# Mutating a helical minibinder against a Chloroflexota anti-sigma factor

A tyrosine on one of the target's helices met both helices of the starting minibinder, offering its ring for packing and its hydroxyl for a hydrogen bond. The target was an anti-sigma factor from a Chloroflexota bacterium, possibly a single domain of it. All structures and binding effects here were computed, so they are plausible estimates rather than measurements.

Target sequence: MTCREVVELMTDYLEGALSAEYRAKFEDHIAGCDGCRAYLSQLRTTRMVVGKLADEPIPANIEAELMKAFQDWSLAGQV

Starting binder, 72 residues: GKSFEELLEEMEKEQKKLIKELEKLRKKIVKKAKGNPEKAKKARKLIKRIAKKGIRKINKEFAEALEELEKQ

Modelled complex:
């Protein structure tokens, strides 16, 4: 498994979404590659901070604008 | 050329920039959305989806930069 392949799988690894085969290959690479291991550590921190941001309560009325934007996007994709 | 350590510092900066842009987006969303719990739940999912896409983009940039660094 290459550094590129490992980096592209890092999010799935952290979410526990890799197959047992791919997880073993990923972990073997991390054991031998200081660079990928350092970057993985950075991503853990970033993912934790982002997760806390996304889990904070959002006042319900802000969704009206999100729903409108989503509806506009869905209508733009009509058959 | 650029060292591996310099690349890691650049990628940390990109990750911090993503966090700041998500904070700005969340503040806009929070400021305009009061009173509806179902819409707040969808907003949280949207923020999570944008964050995941941003991280995947940063990972792609790091992977491409790593390949370029190895050619030096």
């Amino acid at each position: 498994m290459t550094c590129r392949e490992v980096v592209e799988l890092m999010t799935d690894y952290l979410e526990g979404a890799l197959s047992a085969e791919y997880r073993a290959k990923f972990e073997d690479h991390i054991a031998g590659c200081d660079g990928c291991r350092a970057y993985l550590s950075q991503l853990r921190t970033t993912r934790m901070v982002v997760g806390k941001l996304a889990d904070e309560p959002i006042p319900a009325n802000i969704e009206a604008e999100l729903m409108k934007a989503f509806q506009d996007w869905s209508l733009a994709g009509q058959v | 050329g650029k060292s591996f350590e310099e690349l890691l510092e650049e990628m940390e900066k990109e990750q911090k920039k993503l966090i700041k842009e998500l904070e700005k987006l969340r503040k806009k969303i929070v400021k305009k959305a009061k009173g509806n719990p179902e819409k707040a739940k969808k907003a949280r999912k949207l923020i999570k989806r944008i964050a995941k896409k941003g991280i995947r983009k940063i990972n792609k940039e790091f992977a491409e930069a790593l390949e370029e660094l190895e050619k030096q």

That tyrosine, target Tyr39, lay toward one end of a site that ran past Thr46, Val50 and Leu53 to a loop carrying Ile58. Each variant was made from and compared with the reference, meaning the best design up to that point.

## 1. Lys57→Glu

Lys57→Glu left predicted binding to the target unchanged. Neither side chain made lasting contact from this spot on the binder's second helix. Neighboring Arg56 lost its contact with target Thr11 and its salt bridge to Asp12, at no evident cost. The starting design remained the reference.

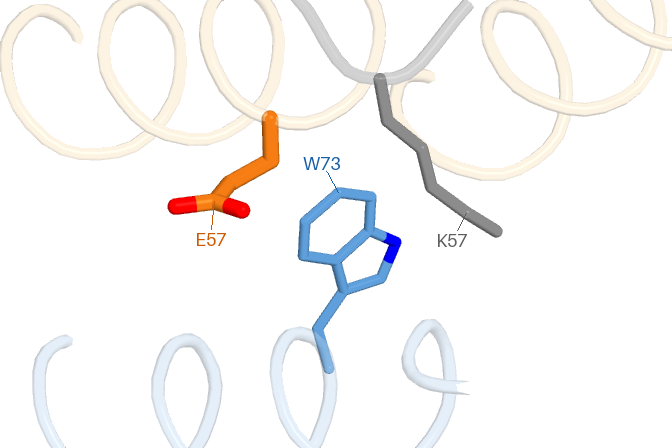
Lys57→Glu with target Trp73, showing the old side chain in gray, the new one in orange and the target in blue. Here and below, any dashes link polar atoms that lie close in one sampled model; the description keeps to bonds found in a majority of the models.

## 2. Gln15→Leu and Ile19→Val

With Gln15→Leu and Ile19→Val swapped in, the binder ended up weaker in the prediction. On the first helix, Gln15 had hydrogen-bonded to target Gln42 and Thr46, whereas leucine could only rest against Tyr39, Gln42 and Leu43. The shorter Val19 kept target Thr46 but no longer reached Val49. Either loss could have been responsible, and both mutations were dropped.

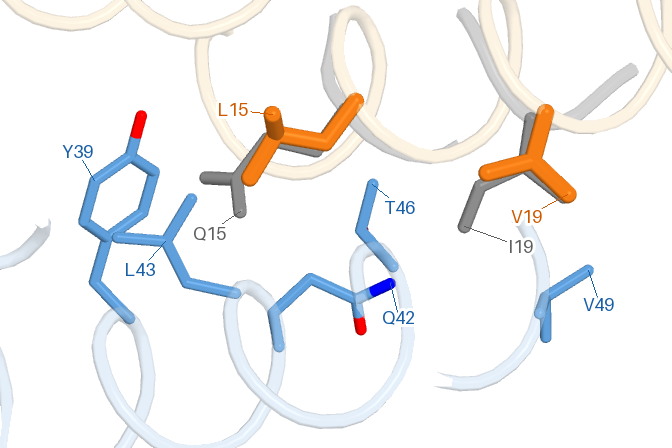
Gln15→Leu and Ile19→Val with target Tyr39, Gln42, Thr46 and Val49, the old binder overlaid on the new pose.

## 3. Lys71→Arg

As for Lys71→Arg, computed binding was unaffected. Both residues sat clear of the target near the binder's C-terminus. Salt bridges from binder Lys52 and Arg56 to target Glu15 and Asp12 disappeared, suggesting that they contributed little. Lys71 was retained.

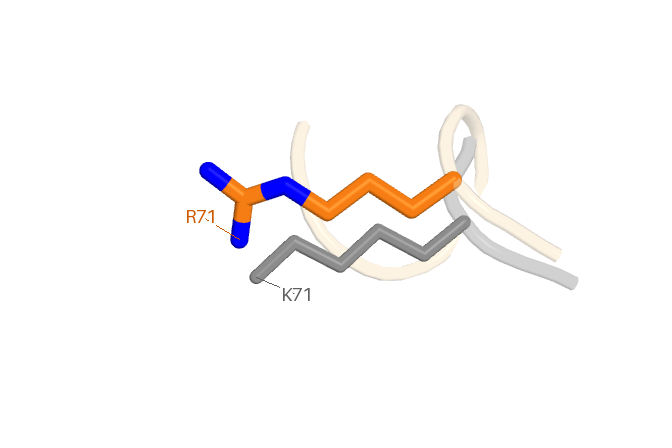
Lys71→Arg, the old binder overlaid on the new pose, with no target residue near enough to draw.

## 4. Ala51→Gly

Against the reference, Ala51→Gly was predicted to make a better binder. Alanine's methyl group had pressed from the second helix against target Val50, which glycine only grazed. Meanwhile binder Ile55 gained contact with target Arg47, and binder Ala63 with target Glu8. Glycine usually destabilizes a helix, but removing the methyl may have let this one settle more snugly against the target. The variant became the reference.

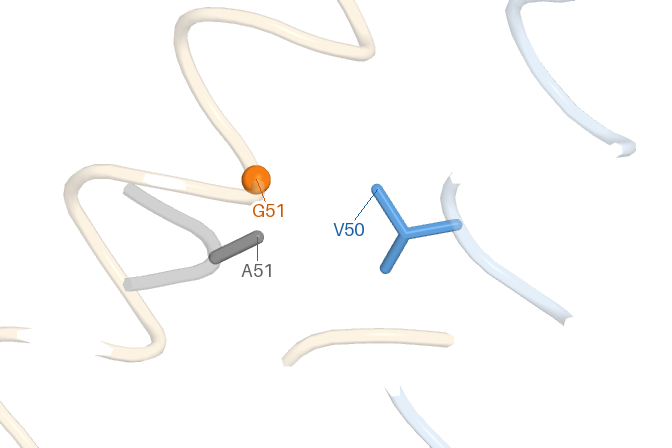
Ala51→Gly beside target Val50.

## 5. Lys42→Glu

Modelled engagement of the target by the Lys42→Glu variant persisted unchanged. This second-helix position had no consistent partner with either charge, which probably explained the indifference. The mutation was not kept.

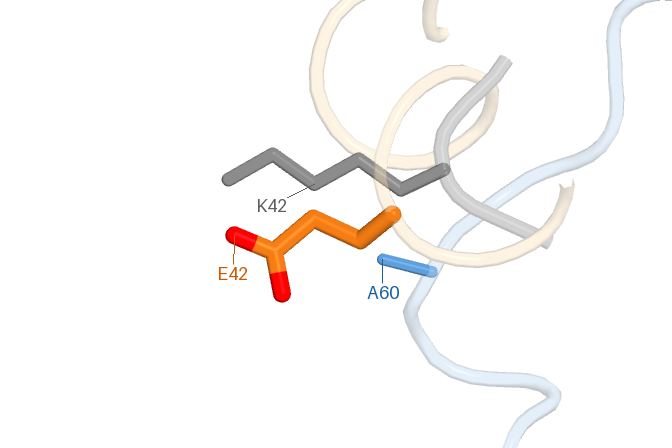
Lys42→Glu with target Ala60, the old binder overlaid on the new pose.

## 6. Gln15→Glu

Gln15→Glu made no appreciable difference to predicted binding. Glutamate has nearly the shape of glutamine and can also accept hydrogen bonds, and it preserved those to target Gln42 and Thr46. Binder Asn59 traded a hydrogen bond with target Thr11 for one with the Val7 backbone. The reference kept Gln15.

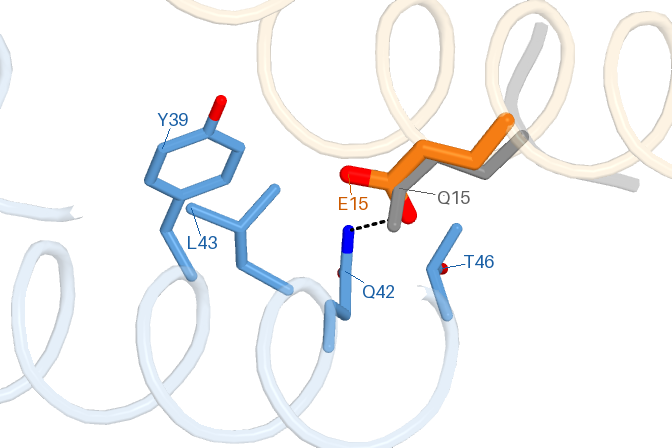
Gln15→Glu among target Tyr39, Gln42, Leu43 and Thr46.

## 7. Glu61→Leu

Swapping in Glu61→Leu gave a binder expected to be weaker. On the second helix, glutamate had only brushed the target's terminal Val79, and leucine found no regular partner. The contacts did not explain the decline, and the mutation was discarded.

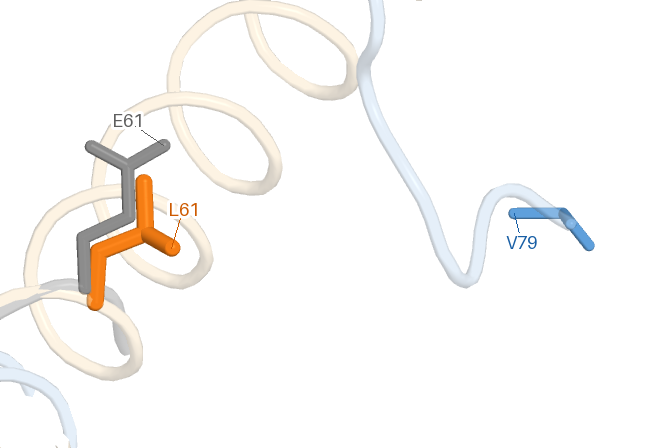
Glu61→Leu with target Val79.

## 8. Leu8→Met and Lys32→Arg

In the case of Leu8→Met with Lys32→Arg, modelled binding held level. Early in the first helix, methionine kept leucine's contact with target Tyr39 and added Ala38. At the far end, arginine failed to maintain lysine's salt bridge to target Glu65. The effects may have cancelled, or both may have been small. Neither mutation was carried forward.

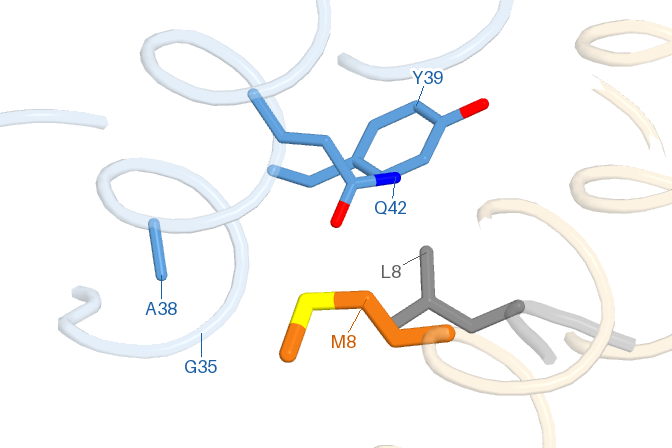
Leu8→Met with target Gly35, Ala38, Tyr39 and Gln42.

## 9. Glu38→Trp

Compared with the reference, Glu38→Trp was predicted to leave the binder no better or worse. Near the start of the second helix, the large indole ring found no stable hold on the target, just as glutamate had found none. Glu38 stayed.

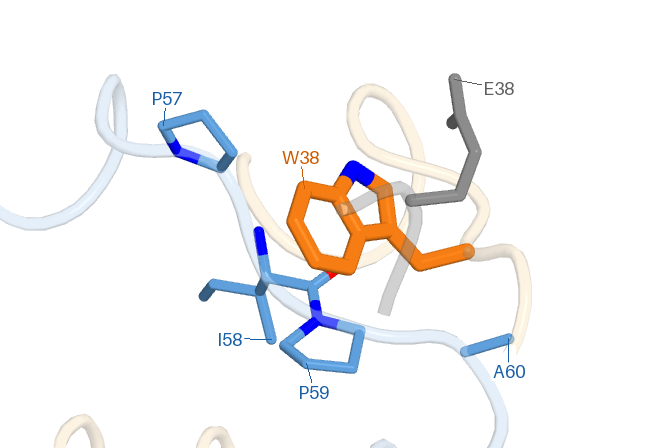
Glu38→Trp with target Pro57, Ile58, Pro59 and Ala60.

## 10. Leu22→Lys and Arg44→Trp

Predicted engagement by the variant carrying Leu22→Lys and Arg44→Trp waned sharply. Binder Leu22 had lain against target Val50, and binder Arg44 against target Ala54 and Ile58. The variant could not be placed reliably on the target, so its contacts were unknown. A charge in a hydrophobic patch or a bulky ring beside the loop could each have disrupted the fit. The pair was rejected.

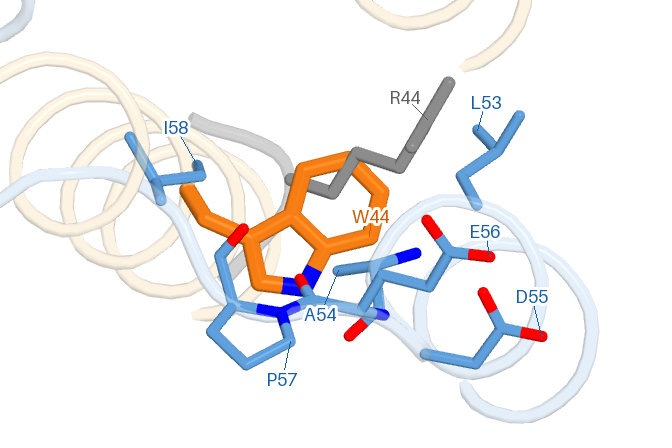
Arg44→Trp with target Leu53 through Ile58, the variant overlaid on the earlier design's pose.

## 11. Met11→Ser and Lys39→Asn

Met11→Ser and Lys39→Asn together strengthened predicted binding. On the first helix, serine gave up most of methionine's contact with target Tyr39. Early in the second, lysine had only skimmed target Asn61 and Ile62, while asparagine nestled against Pro59 and Ala60. Binder Asn59 also moved a hydrogen bond from target Thr11 to the Val7 backbone.

The shorter asparagine may have suited the loop, or serine may have eased crowding near the tyrosine, but neither was tested alone. Both joined Gly51 in the new reference.

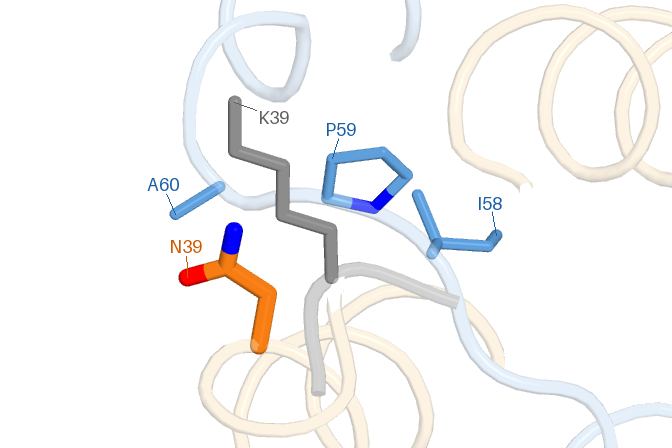
Lys39→Asn with target Ile58, Pro59 and Ala60, the old binder overlaid on the new pose.

## 12. Lys41→Arg

With Lys41→Arg in place, the design was computed to bind just like the reference. The exchange preserved a positive charge at a second-helix position where neither residue engaged the target. It was not adopted.

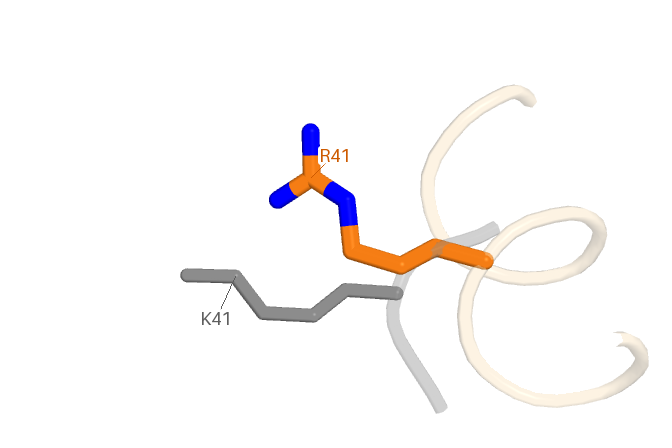
Lys41→Arg, the old binder overlaid on the new pose, with no target residue within drawing range.

## 13. Gly54→Leu

When it came to Gly54→Leu, predicted binding suffered. Glycine, midway along the second helix, had scarcely reached target Phe70, while leucine lay against both Phe70 and Trp73. Leucine normally suits aromatic neighbors, but here its bulk may have hindered the seating of the target helix that carried them. Despite the added contacts, the mutation was dropped.

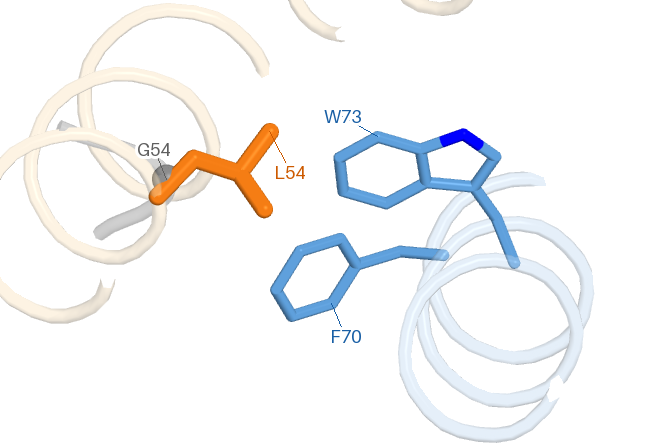
Gly54→Leu with target Phe70 and Trp73.

## 14. Gly1→Ser and Lys48→Arg

Relative to the reference, Gly1→Ser with Lys48→Arg was expected to give an equivalent binder. The binder's first residue stayed out of the interface, and Arg48 leaned on target Ala54 as lysine had, consistent with their similarly long, positive side chains. Neither mutation was kept.

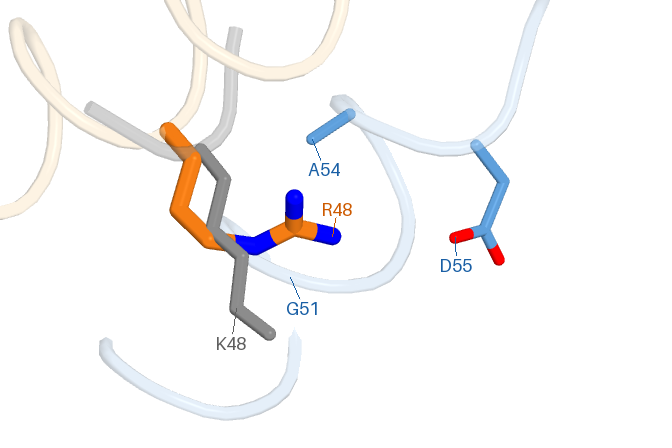
Lys48→Arg with target Gly51, Ala54 and Asp55.

## 15. Gln15→Met and Arg56→Lys

Computed engagement by the variant with Gln15→Met and Arg56→Lys stayed as it was. Methionine replaced glutamine's hydrogen bonds with packing across target Tyr39, Gln42, Leu43 and Thr46, while binder Ser11 picked up a hydrogen bond to target Gln42. Lys56 lost arginine's hydrogen bond to target Thr11 and its salt bridge to target Glu15. These polar links thus seemed replaceable, though the new contacts may have masked a cost. The reference stood.

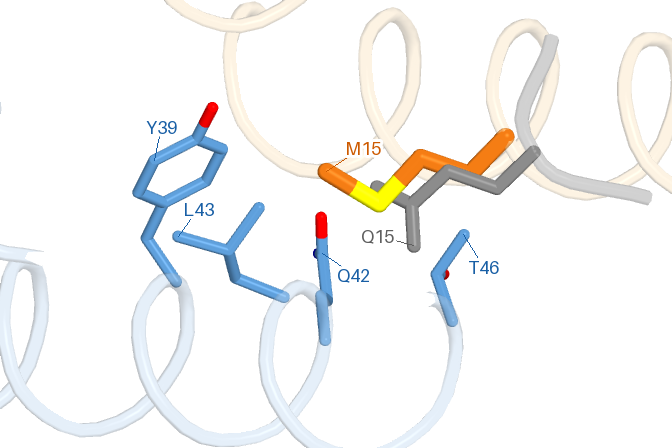
Gln15→Met among target Tyr39, Gln42, Leu43 and Thr46.

## 16. Gln15→Pro and Arg26→Glu

Gln15→Pro with Arg26→Glu greatly weakened predicted binding. Proline still touched target Thr46 but lost glutamine's hydrogen bonds and, lacking a backbone amide hydrogen, may have distorted the first helix. Binder Arg26 had lain along target Leu53 and formed a salt bridge with Glu56. Glutamate lost that bridge, hardly reached Leu53 and may have been repelled by the like charge. Either mutation could have done the damage, and both were rejected.

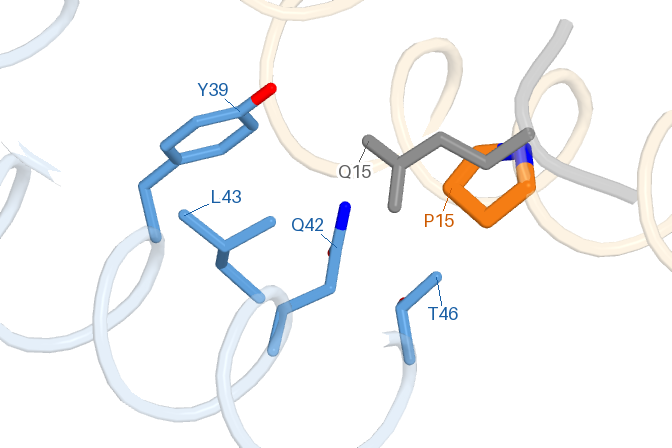
Gln15→Pro among target Tyr39, Gln42, Leu43 and Thr46.

## 17. Ile47→Val and Ile55→Phe

Once Ile47→Val and Ile55→Phe were swapped in, the binder was modelled as far weaker. Both sat on the second helix, at the center of the interface. Ile47 had spanned target Leu53, Ala54 and Ile58, of which valine kept only Ala54. Phe55 retained target Thr46 and Arg47 but exchanged Val50 for Leu43. Since both replacements were hydrophobic, shape probably mattered at one or both positions. The isoleucines stayed.

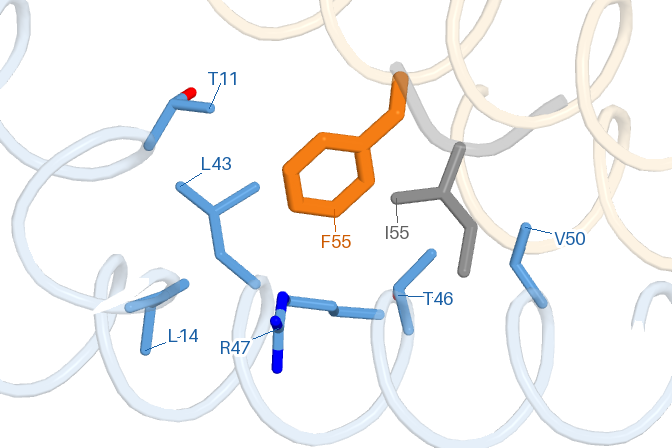
Ile55→Phe with target Thr11, Leu14, Leu43, Thr46, Arg47 and Val50.

## 18. Ile50→Pro and Ile55→Gln

For Ile50→Pro with Ile55→Gln, predicted binding suffered badly. Binder Ile50 had fitted against target Leu66, Met67 and Phe70, but proline reached only Phe70. Gln55 hydrogen-bonded to the backbone of target Leu43 yet lost Arg47 and Val50. A disturbed second helix, a polar group in a largely nonpolar seat, or both could have accounted for the drop. Neither mutation was kept.

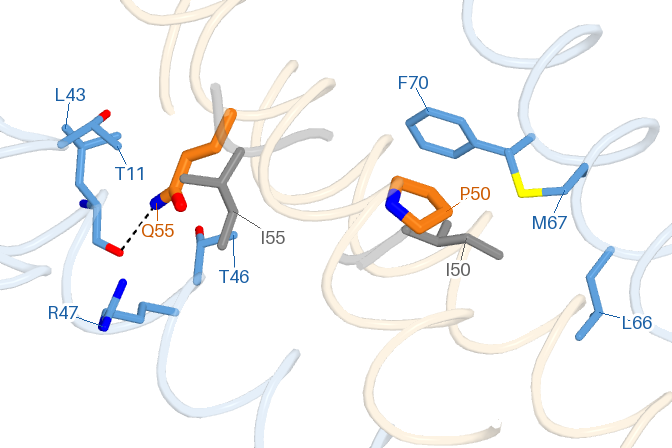
Ile50→Pro and Ile55→Gln with target Leu43, Thr46, Arg47, Leu66, Met67 and Phe70.

## The final design

The best design was variant 11, carrying Met11→Ser, Lys39→Asn and Ala51→Gly. It was predicted to bind far better than the starting design, and its interface was modelled with confidence.

Final sequence: GKSFEELLEESEKEQKKLIKELEKLRKKIVKKAKGNPENAKKARKLIKRIGKKGIRKINKEFAEALEELEKQ

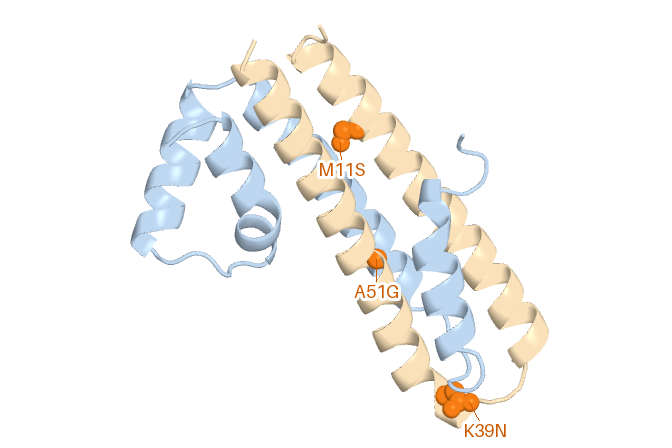
The final complex, with the target in pale blue, the binder in pale orange and the side chains changed from the start as orange spheres.

## What this target wanted from a binder

The predictions favored a closely fitted aliphatic core. Binder Ile19, Leu22, Ile47 and Ile55 covered the target from Thr46 to Ile58, while binder Ile50 met target Leu66, Met67 and Phe70. Every variant that altered one of these fared worse, although each carried two mutations.

Around that core, binder Leu8, Asn59 and Phe62 surrounded target Tyr39, and binder Arg26 paired with target Glu56. Binder position 15 accepted glutamine or glutamate as a hydrogen-bonding partner for target Gln42 and Thr46, and also methionine in one double mutant. Small residues were favored in places: glycine over alanine at binder position 51, glycine over leucine at 54, and Ser11 with Asn39 as a pair.

The predictions argued against adding bulk at binder positions 51 and 54 and, for unclear reasons, against leucine in place of Glu61. The double mutants also suggested avoiding prolines within the helices, an acidic residue facing target Glu56, and charged, polar or reshaped side chains in the core. Exchanging charged residues outside the interface brought no predicted gain.